The target is SUS1, a transcription and mRNA export factor from Mucorales: MSDAEKMQTSVSRLFVESGEKDRLLQLLRARLSDSGWTDSLDAYSRDVIKSKNLEDVSFEDLIKEIGDHGRSTVSETIKKDLLESIKKFLDEHLD

The starting design is an 87-residue minibinder: MDEEFEMYKYLLLYLIRHEEEQIIIEGLIEPLASVVSSGSSRRRRRRRRKIKKLIKKLEKKTEERLEEARKIFERIKRRRKRRRRRR

Structure prediction before any mutation:
Amino acid sequence: MSDAEKMQTSVSRLFVESGEKDRLLQLLRARLSDSGWTDSLDAYSRDVIKSKNLEDVSFEDLIKEIGDHGRSTVSETIKKDLLESIKKFLDEHLD
Amino acid sequence: MDEEFEMYKYLLLYLIRHEEEQIIIEGLIEPLASVVSSGSSRRRRRRRRKIKKLIKKLEKKTEERLEEARKIFERIKRRRKRRRRRR
């Protein structure tokens, strides 16, 4: 195993084992909630379910419709903040 | 009646959690590739392959969570069908 491969494997383990993955999820969740995204997606999802005859809807179709909406409504500021948080973590643990 | 409302709450929680994880996973691809992409193109391709494998492992875990949401969805459909037959 090359030194570069050892470094990549270490970073992946550190990302999970340090709790950084969980911390990023909590941070993202807080920012999405503060932006109103979580409440908006919840309301959208309830409307989709209410407007459909669930007997005629596959689970996959439901997930695609809700997911497409959820991903398209994430603010660019949140995406940028997430990217910077990931870069900061990597910079702190890679020299 | 209250039980069906609780099932909707869990369904929506799982769906929203799934989307949050997808946002994280999609946000990881480029930064990881960028930070560890220095070096030859051969080394970069190998690193991208390892990052894809990590992302796929994370996606498999979120797919398991999504399967729990599917079970809840199907229970809701079965409860509605039974209520219509009885009433």
């Amino acid at each position: 195993m090359s030194d570069a491969e050892k470094m990549q494997t270490s970073v992946s383990r550190l990302f999970v084992e340090s709790g950084e993955k969980d911390r990023l999820l909590q941070l993202l969740r807080a920012r999405l909630s503060d932006s109103g995204w979580t409440d908006s997606l919840d309301a959208y999802s309830r409307d989709v379910i209410k407007s459909k005859n669930l007997e005629d809807v596959s689970f996959e179709d439901l997930i695609k419709e809700i997911g497409d909406h959820g991903r398209s409504t994430v603010s660019e500021t949140i995406k940028k903040d997430l990217l910077e948080s990931i870069k900061k973590f990597l910079d702190e643990h890679l020299d | 009646m209250d039980e069906e409302f609780e099932m909707y709450k869990y369904l929506l929680l799982y769906l929203i959690r799934h989307e949050e994880e997808q946002i994280i996973i999609e946000g990881l691809i480029e930064p990881l590739a960028s930070v560890v992409s220095s070096g030859s193109s051969r080394r970069r391709r190998r690193r991208r392959r390892k990052i894809k494998k990590l992302i796929k492992k994370l996606e498999k875990k979120t797919e398991e969570r999504l399967e729990e949401a599917r079970k809840i969805f199907e229970r809701i459909k079965r409860r509605r069908k039974r209520r219509r037959r009885r009433r």

The site is mostly helical. The binder's first helix runs from the target's I49, past W37, to a greasy patch around I86 and L90, while its second covers the target's F59, I63 and L54. Binder E19, E20, R70 and R84 form salt bridges with target R71, R29, E60 and E55, respectively. All structures and binding changes here are computed, and none has been checked by measurement. Each round mutates the best design so far, the baseline.

## Round 1

Here's the deal with L15→Y: it is predicted to bind worse. Binder L15, in the first helix, rests against the target's F59 and I63, and with tyrosine the complex can't be modelled reliably. A larger ring with a polar tip probably suits this hydrophobic spot poorly.

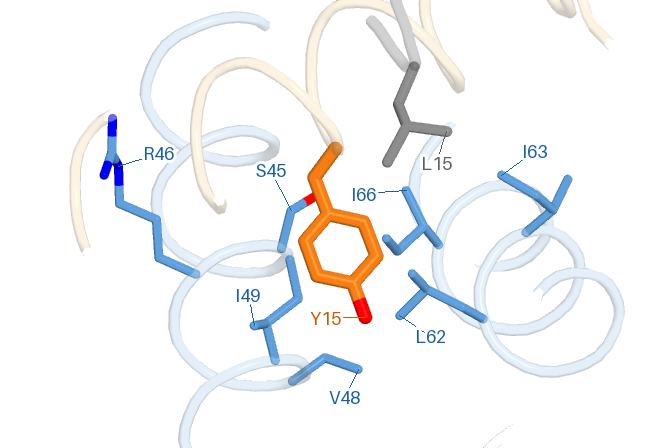
L15→Y overlaid on the baseline pose near target I49, L62, I63 and I66, with the old side chain gray, the new one orange and the target's residues blue. Dashes in these pictures mark polar contacts in a single prediction; the text goes by what most predictions agree on, which may be fewer bonds.

## Round 2

In the calculations, L15→G, L32→I and R43→Q together weaken binding sharply, leaving no trustworthy pose. Glycine removes the side chain that meets the target's F59 and I63 and tends to destabilize helices, so it is a natural suspect. But binder L32 also touches target L90, and even R43, with no consistent contact, can't be cleared.

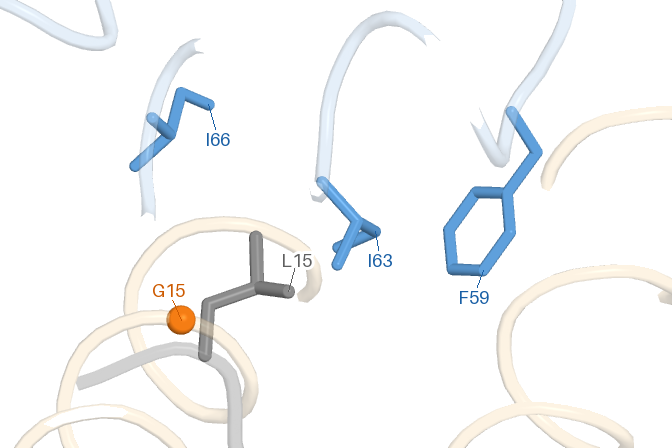
L15→G beside target F59, I63 and I66.

## Round 3

Y8→E is likely a large gain for binding, and it becomes the baseline. Both side chains lie against the target's I49, which binder L12 now reaches too. Swapping an aromatic ring for a flexible acid may let this end of the first helix settle better, but so small a contact change doesn't explain the size of the gain.

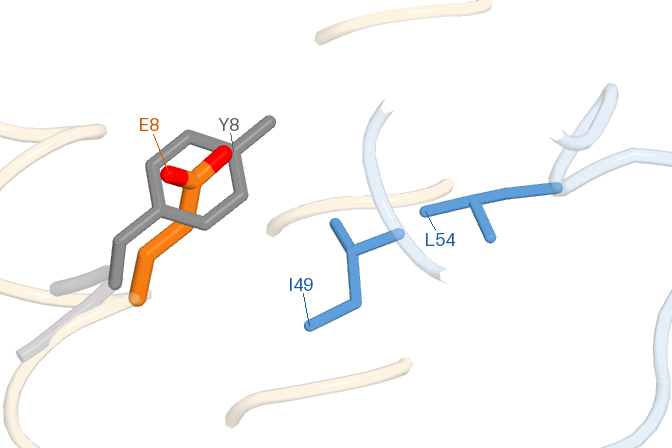
Y8→E beside target I49 and L54.

## Round 4

With E26→W, L28→V, E30→M and R70→W, predicted binding falls far behind the baseline, and the placement becomes uncertain. The tryptophans can't replace the salt bridges from binder E26 to target R71 and binder R70 to target E60. Valine shortens the side chain facing target I86, and methionine removes an acid beside target L83. Any of these could contribute.

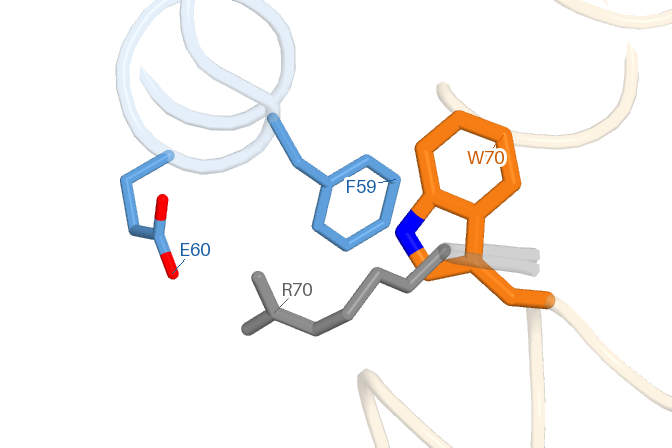
R70→W overlaid on the baseline pose by target F59 and E60.

## Round 5

P31→E on its own is predicted to bind much worse. The binder's proline sits against the target's L83, K87 and L90, and the variant gives no dependable structure. Glutamate adds charge and frees the backbone, which this particular baseline may not accommodate.

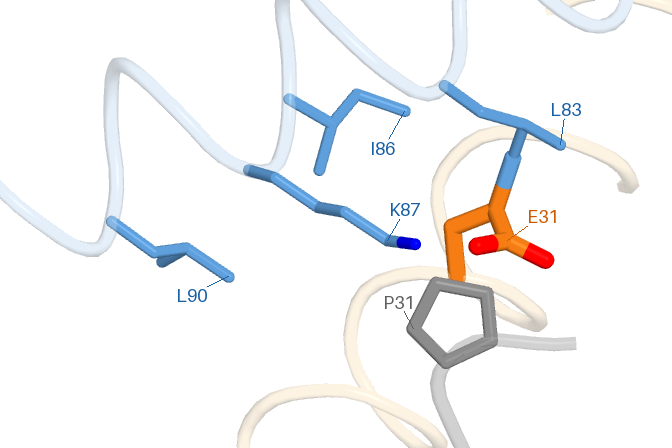
P31→E beside target L83, I86, K87 and L90.

## Round 6

I16→V, R17→K, R43→L and L54→I are computed to weaken binding greatly. Binder I16 lies against target L41 and D42, and binder L54 against target S12 and F15; their replacements only graze the surface. K17 drifts from target R29, L43 loses arginine's hydrogen bond to the target's D95 backbone, and binder E26 no longer rests on target R71. The damage may well be cumulative.

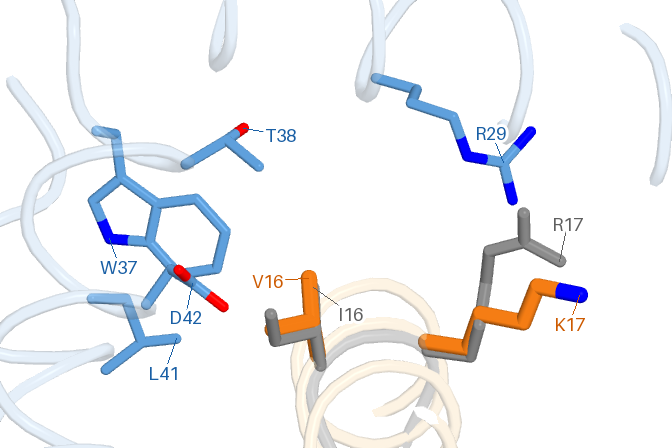
I16→V and R17→K near target R29, W37, L41 and D42.

## Round 7

The combination R17→F, K50→A, L66→F and K81→H is likely very detrimental to binding, and can't be placed with confidence. In the baseline, these binder positions touch the target's R29, L94, F59/I63 and E55, respectively. Phenylalanine might crowd F59 and I63, and histidine is a poorer partner than lysine for an acid, but the effects can't be separated.

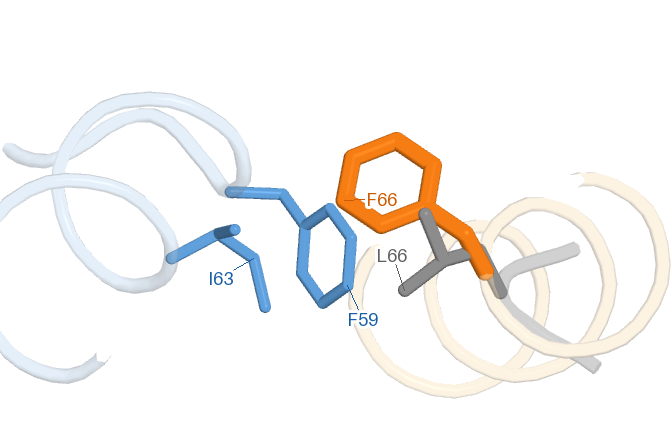
L66→F beside target F59 and I63.

## Round 8

Modelled binding with E30→D, R43→E and I51→P trails the baseline by a wide margin, with no reliable pose. Proline plausibly disrupts the second helix where binder I51 meets target L90 and L94. The other mutations reverse a charge next to target D95 and shorten the side chain beside target L83.

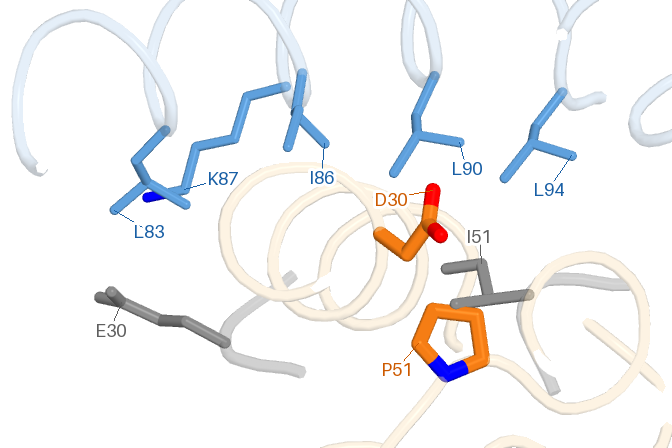
I51→P and E30→D overlaid on the baseline pose near target L83, L90 and L94.

## Round 9

Here's how L11→V comes out: much weaker predicted binding and no convincing complex. Binder L11 only brushes the target's I49, F59 and L62, so the contacts hardly account for this. Valine's shorter reach or lower helix propensity may matter.

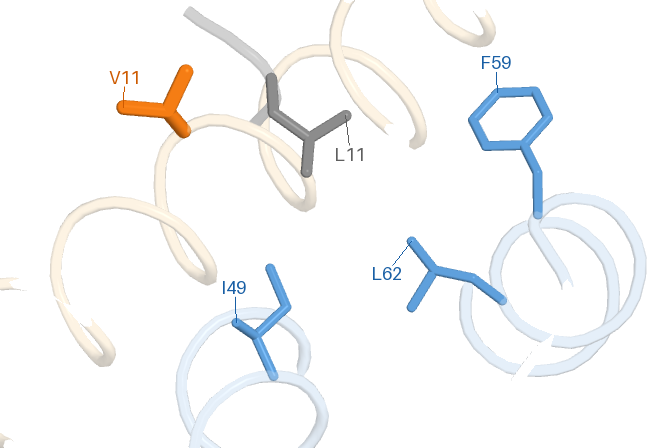
L11→V overlaid on the baseline pose by target I49, F59 and L62.

## Round 10

The calculations have L12→D, E19→M, E20→Q and L28→A weakening binding severely, with the pose unresolved. The binder gives up the acids that pair with target R71 and R29 on either side of W37. It also puts a charge where leucine meets target S45, R46 and I49, and trims the side chain facing target I86. No one mutation can be blamed.

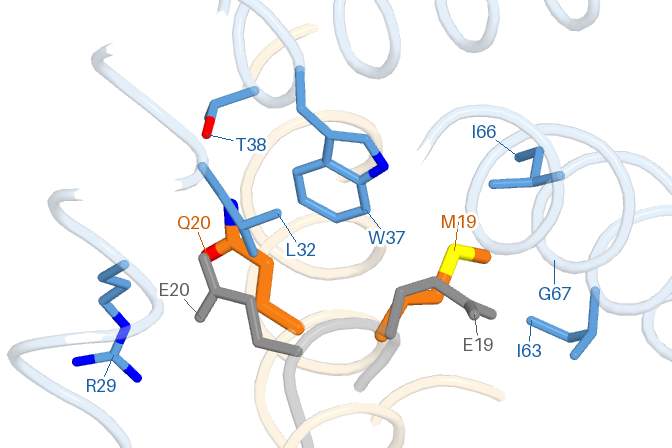
E19→M and E20→Q overlaid on the baseline pose near target R29, W37 and G67.

## Round 11

R17→K, L28→E and L66→F together are likely to cost a great deal of binding, and the model can't settle on an arrangement. An acid in place of binder L28 looks ill suited to the target's nonpolar I86. However, the other mutations, beside target R29 and F59/I63, have each appeared in an earlier large predicted loss.

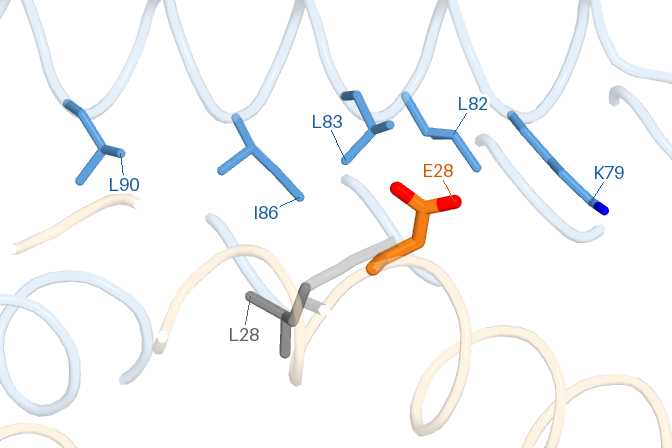
L28→E near target L82, L83, I86 and L90.

## Round 12

Predicted binding with L12→V, K61→D and K81→R surpasses the baseline, so all three are carried forward. Binder V12 keeps target S45 and R46 and trades I49 for D42, while binder L11 moves against I49 and binder L15 leaves target F59. R81 turns lysine's simple contact with target E55 into a salt bridge, and D61 loses a faint touch on target V16. Either the repacking or the ion pair could be helping.

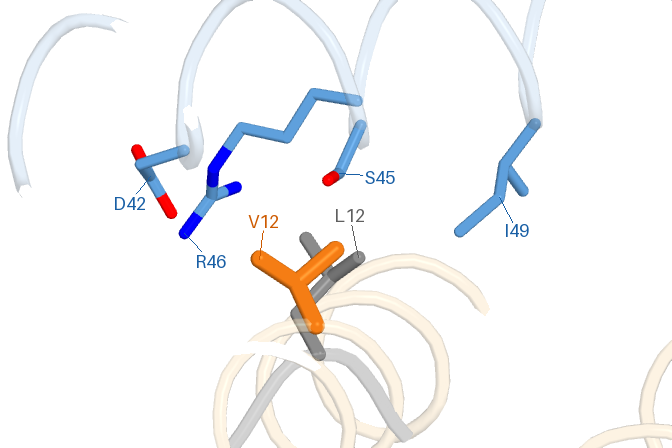
L12→V beside target D42, S45, R46 and I49.

## Round 13

The variant with I16→R, Q22→M, P31→E and R83→K is predicted to bind better, and becomes the baseline. Binder R16 keeps target L41 and D42, extends to W37 and T38, and forms a salt bridge with D42. A long stem with a positive tip suits that mixed surface and is a plausible, though unisolated, source of the gain. M22 skims target R71, K83 stays clear of the target, and binder R81 loses its bridge to E55.

Binder E31 lies against target K87 and L90. The same mutation was a large predicted loss in round 5, so its effect may depend on context, or the other changes may outweigh it.

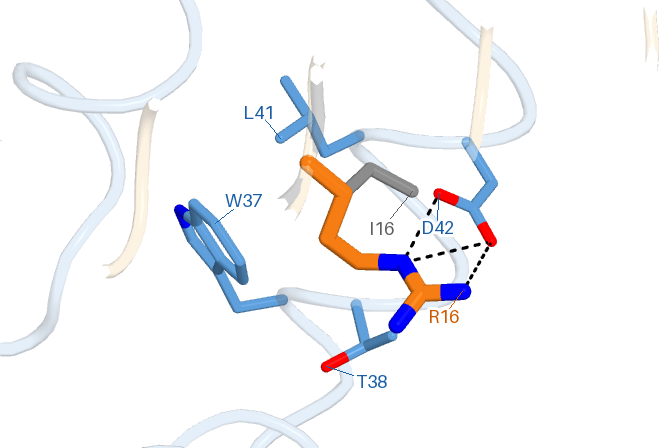
I16→R beside target W37, T38, L41 and D42.

## Round 14

L28→F is computed to weaken binding. The binder's leucine rests on target I86, whereas the ring also reaches V11, S12, F15, F89 and L90. Elsewhere, binder I23 loses target L32 and binder E26 slips off target R71. The extra bulk seems to gain local contact at the expense of how the helix sits.

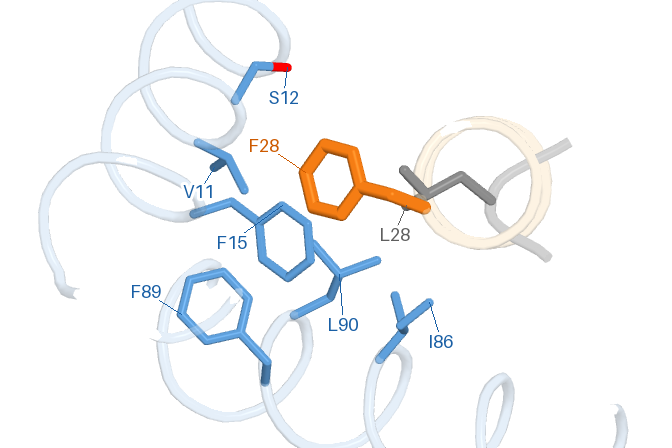
L28→F among target V11, S12, F15, I86, F89 and L90.

## Round 15

R16→A, M22→R and K53→A are likely detrimental to binding as a set. Binder A16 loses the salt bridge to target D42 and scarcely reaches W37 and L41. R22 makes no lasting contact, and A53 still meets target Q8. This fits a useful role for R16, although position 22 changes alongside it again.

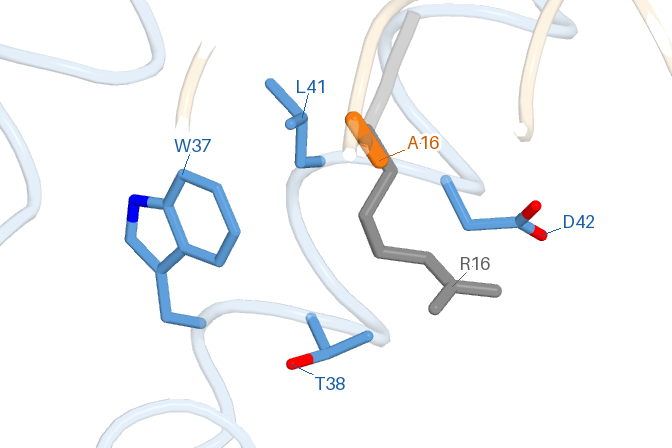
R16→A beside target W37, T38, L41 and D42.

## Round 16

With L15→V, R16→Y and R80→K, expected binding drops far below the baseline, and the binder shifts on the target. V15 loses leucine's contacts with target L62 and I66, and Y16 loses the whole patch from W37 to D42. K80 gives up arginine's hydrogen bond to the target's I49 backbone. Losing neighbouring anchors probably unseats the first helix.

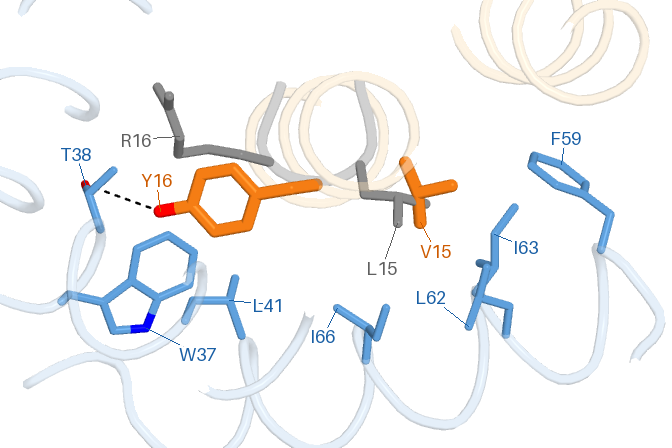
R16→Y and L15→V near target W37, L41, L62 and I66.

## Round 17

As for E19→Q, E26→D and I29→E, predicted binding is about the same, so the baseline stays. Binder Q19 still lies against target W37 and L41, D26 only just reaches target R71, and position 29 stays off the interface. Both salt bridges to R71 disappear, so they may be dispensable, or new contacts with target V11 and L90 may compensate.

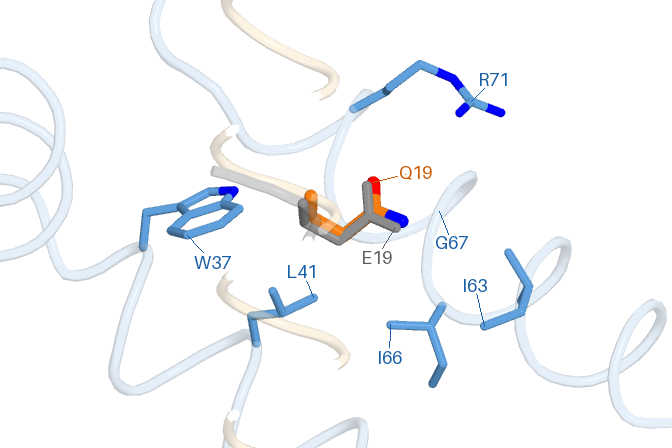
E19→Q near target W37, L41, G67 and R71.

## Round 18

In the calculations, E20→A, I23→F, A69→P and R84→H leave binding essentially unchanged, and are not kept. The binder loses its salt bridges from position 20 to target R29 and from position 84 to target E55. F23 keeps isoleucine's contacts with target L28, L32, W37 and V74 and adds R71, while P69 still meets target F59. Gains and losses may be cancelling.

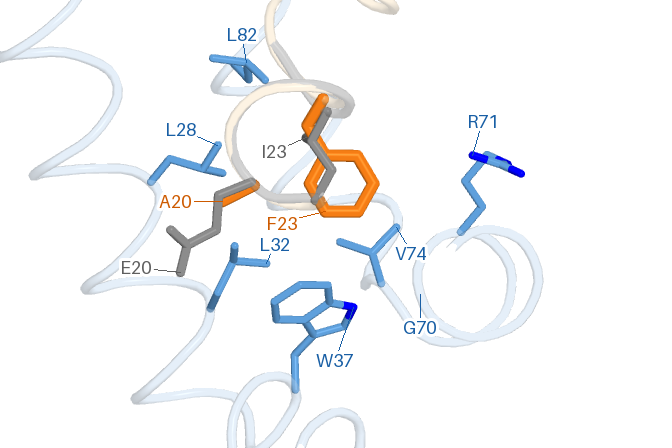
I23→F and E20→A near target L28, L32, W37, R71 and V74.

## Round 19

G27→L, R42→H and K53→E are likely neutral for binding, and the baseline stands. Binder L27 adds contact with target K79 and L82, E53 trades target Q8 for a backbone hydrogen bond to V11, and position 42 stays out of contact. Losses elsewhere, including binder L15 against target I66, may offset these additions.

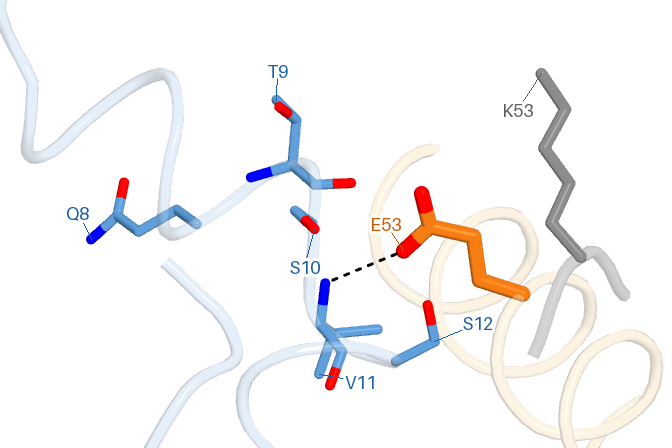
K53→E beside target Q8, V11 and S12.

## What the target wants

The best design comes from round 13. It carries Y8→E, L12→V, I16→R, Q22→M, P31→E, K61→D, K81→R and R83→K, has a confidently modelled interface, and is predicted to bind far better than the start.

Its sequence is: MDEEFEMEKYLVLYLRRHEEEMIIIEGLIEELASVVSSGSSRRRRRRRRKIKKLIKKLEKDTEERLEEARKIFERIKRRRRRKRRRR

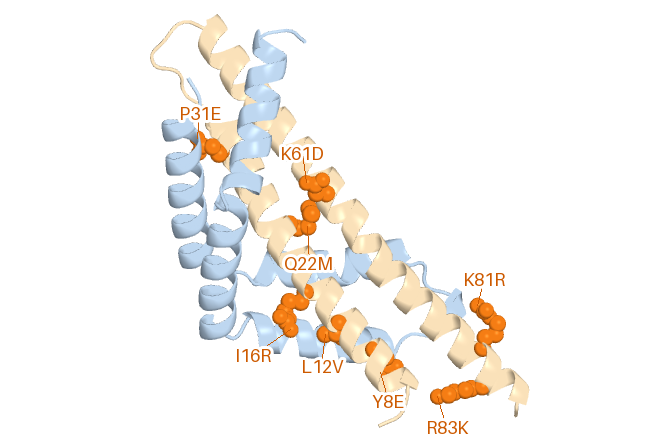
The final complex, with the target pale blue, the binder pale orange and the side chains that differ from the start as orange spheres.

Along the binder's first helix, the predictions favor leucine at 11 near target I49, at 15 against target L62 and I66, and at 28 against target I86. Single mutations support each, and neither larger nor smaller replacements at 15 or 28 appear in an improved design. Glutamate over tyrosine at 8 is the clearest gain. Arginine at 16, reaching from target W37 to D42, and valine at 12 are favored too, though only tested in combination.

Hydrophobic side chains carry much of the remaining modelled interface: binder I23 and I24 around target L28, I51 against target L90 and L94, L54 and L58 against target F15, and L66 and F73 against target F59. The salt bridges to target R71, R29 and E55 look more negotiable, since each can be lost in a variant with similar predicted binding.

The predictions argue against aromatic rings at binder positions 15 and 28, against shortening L11 and, less firmly, against proline at 51 or giving up R16. They favor a close fit over simply adding contacts, and they suggest judging a mutation such as P31→E only in the sequence that will carry it.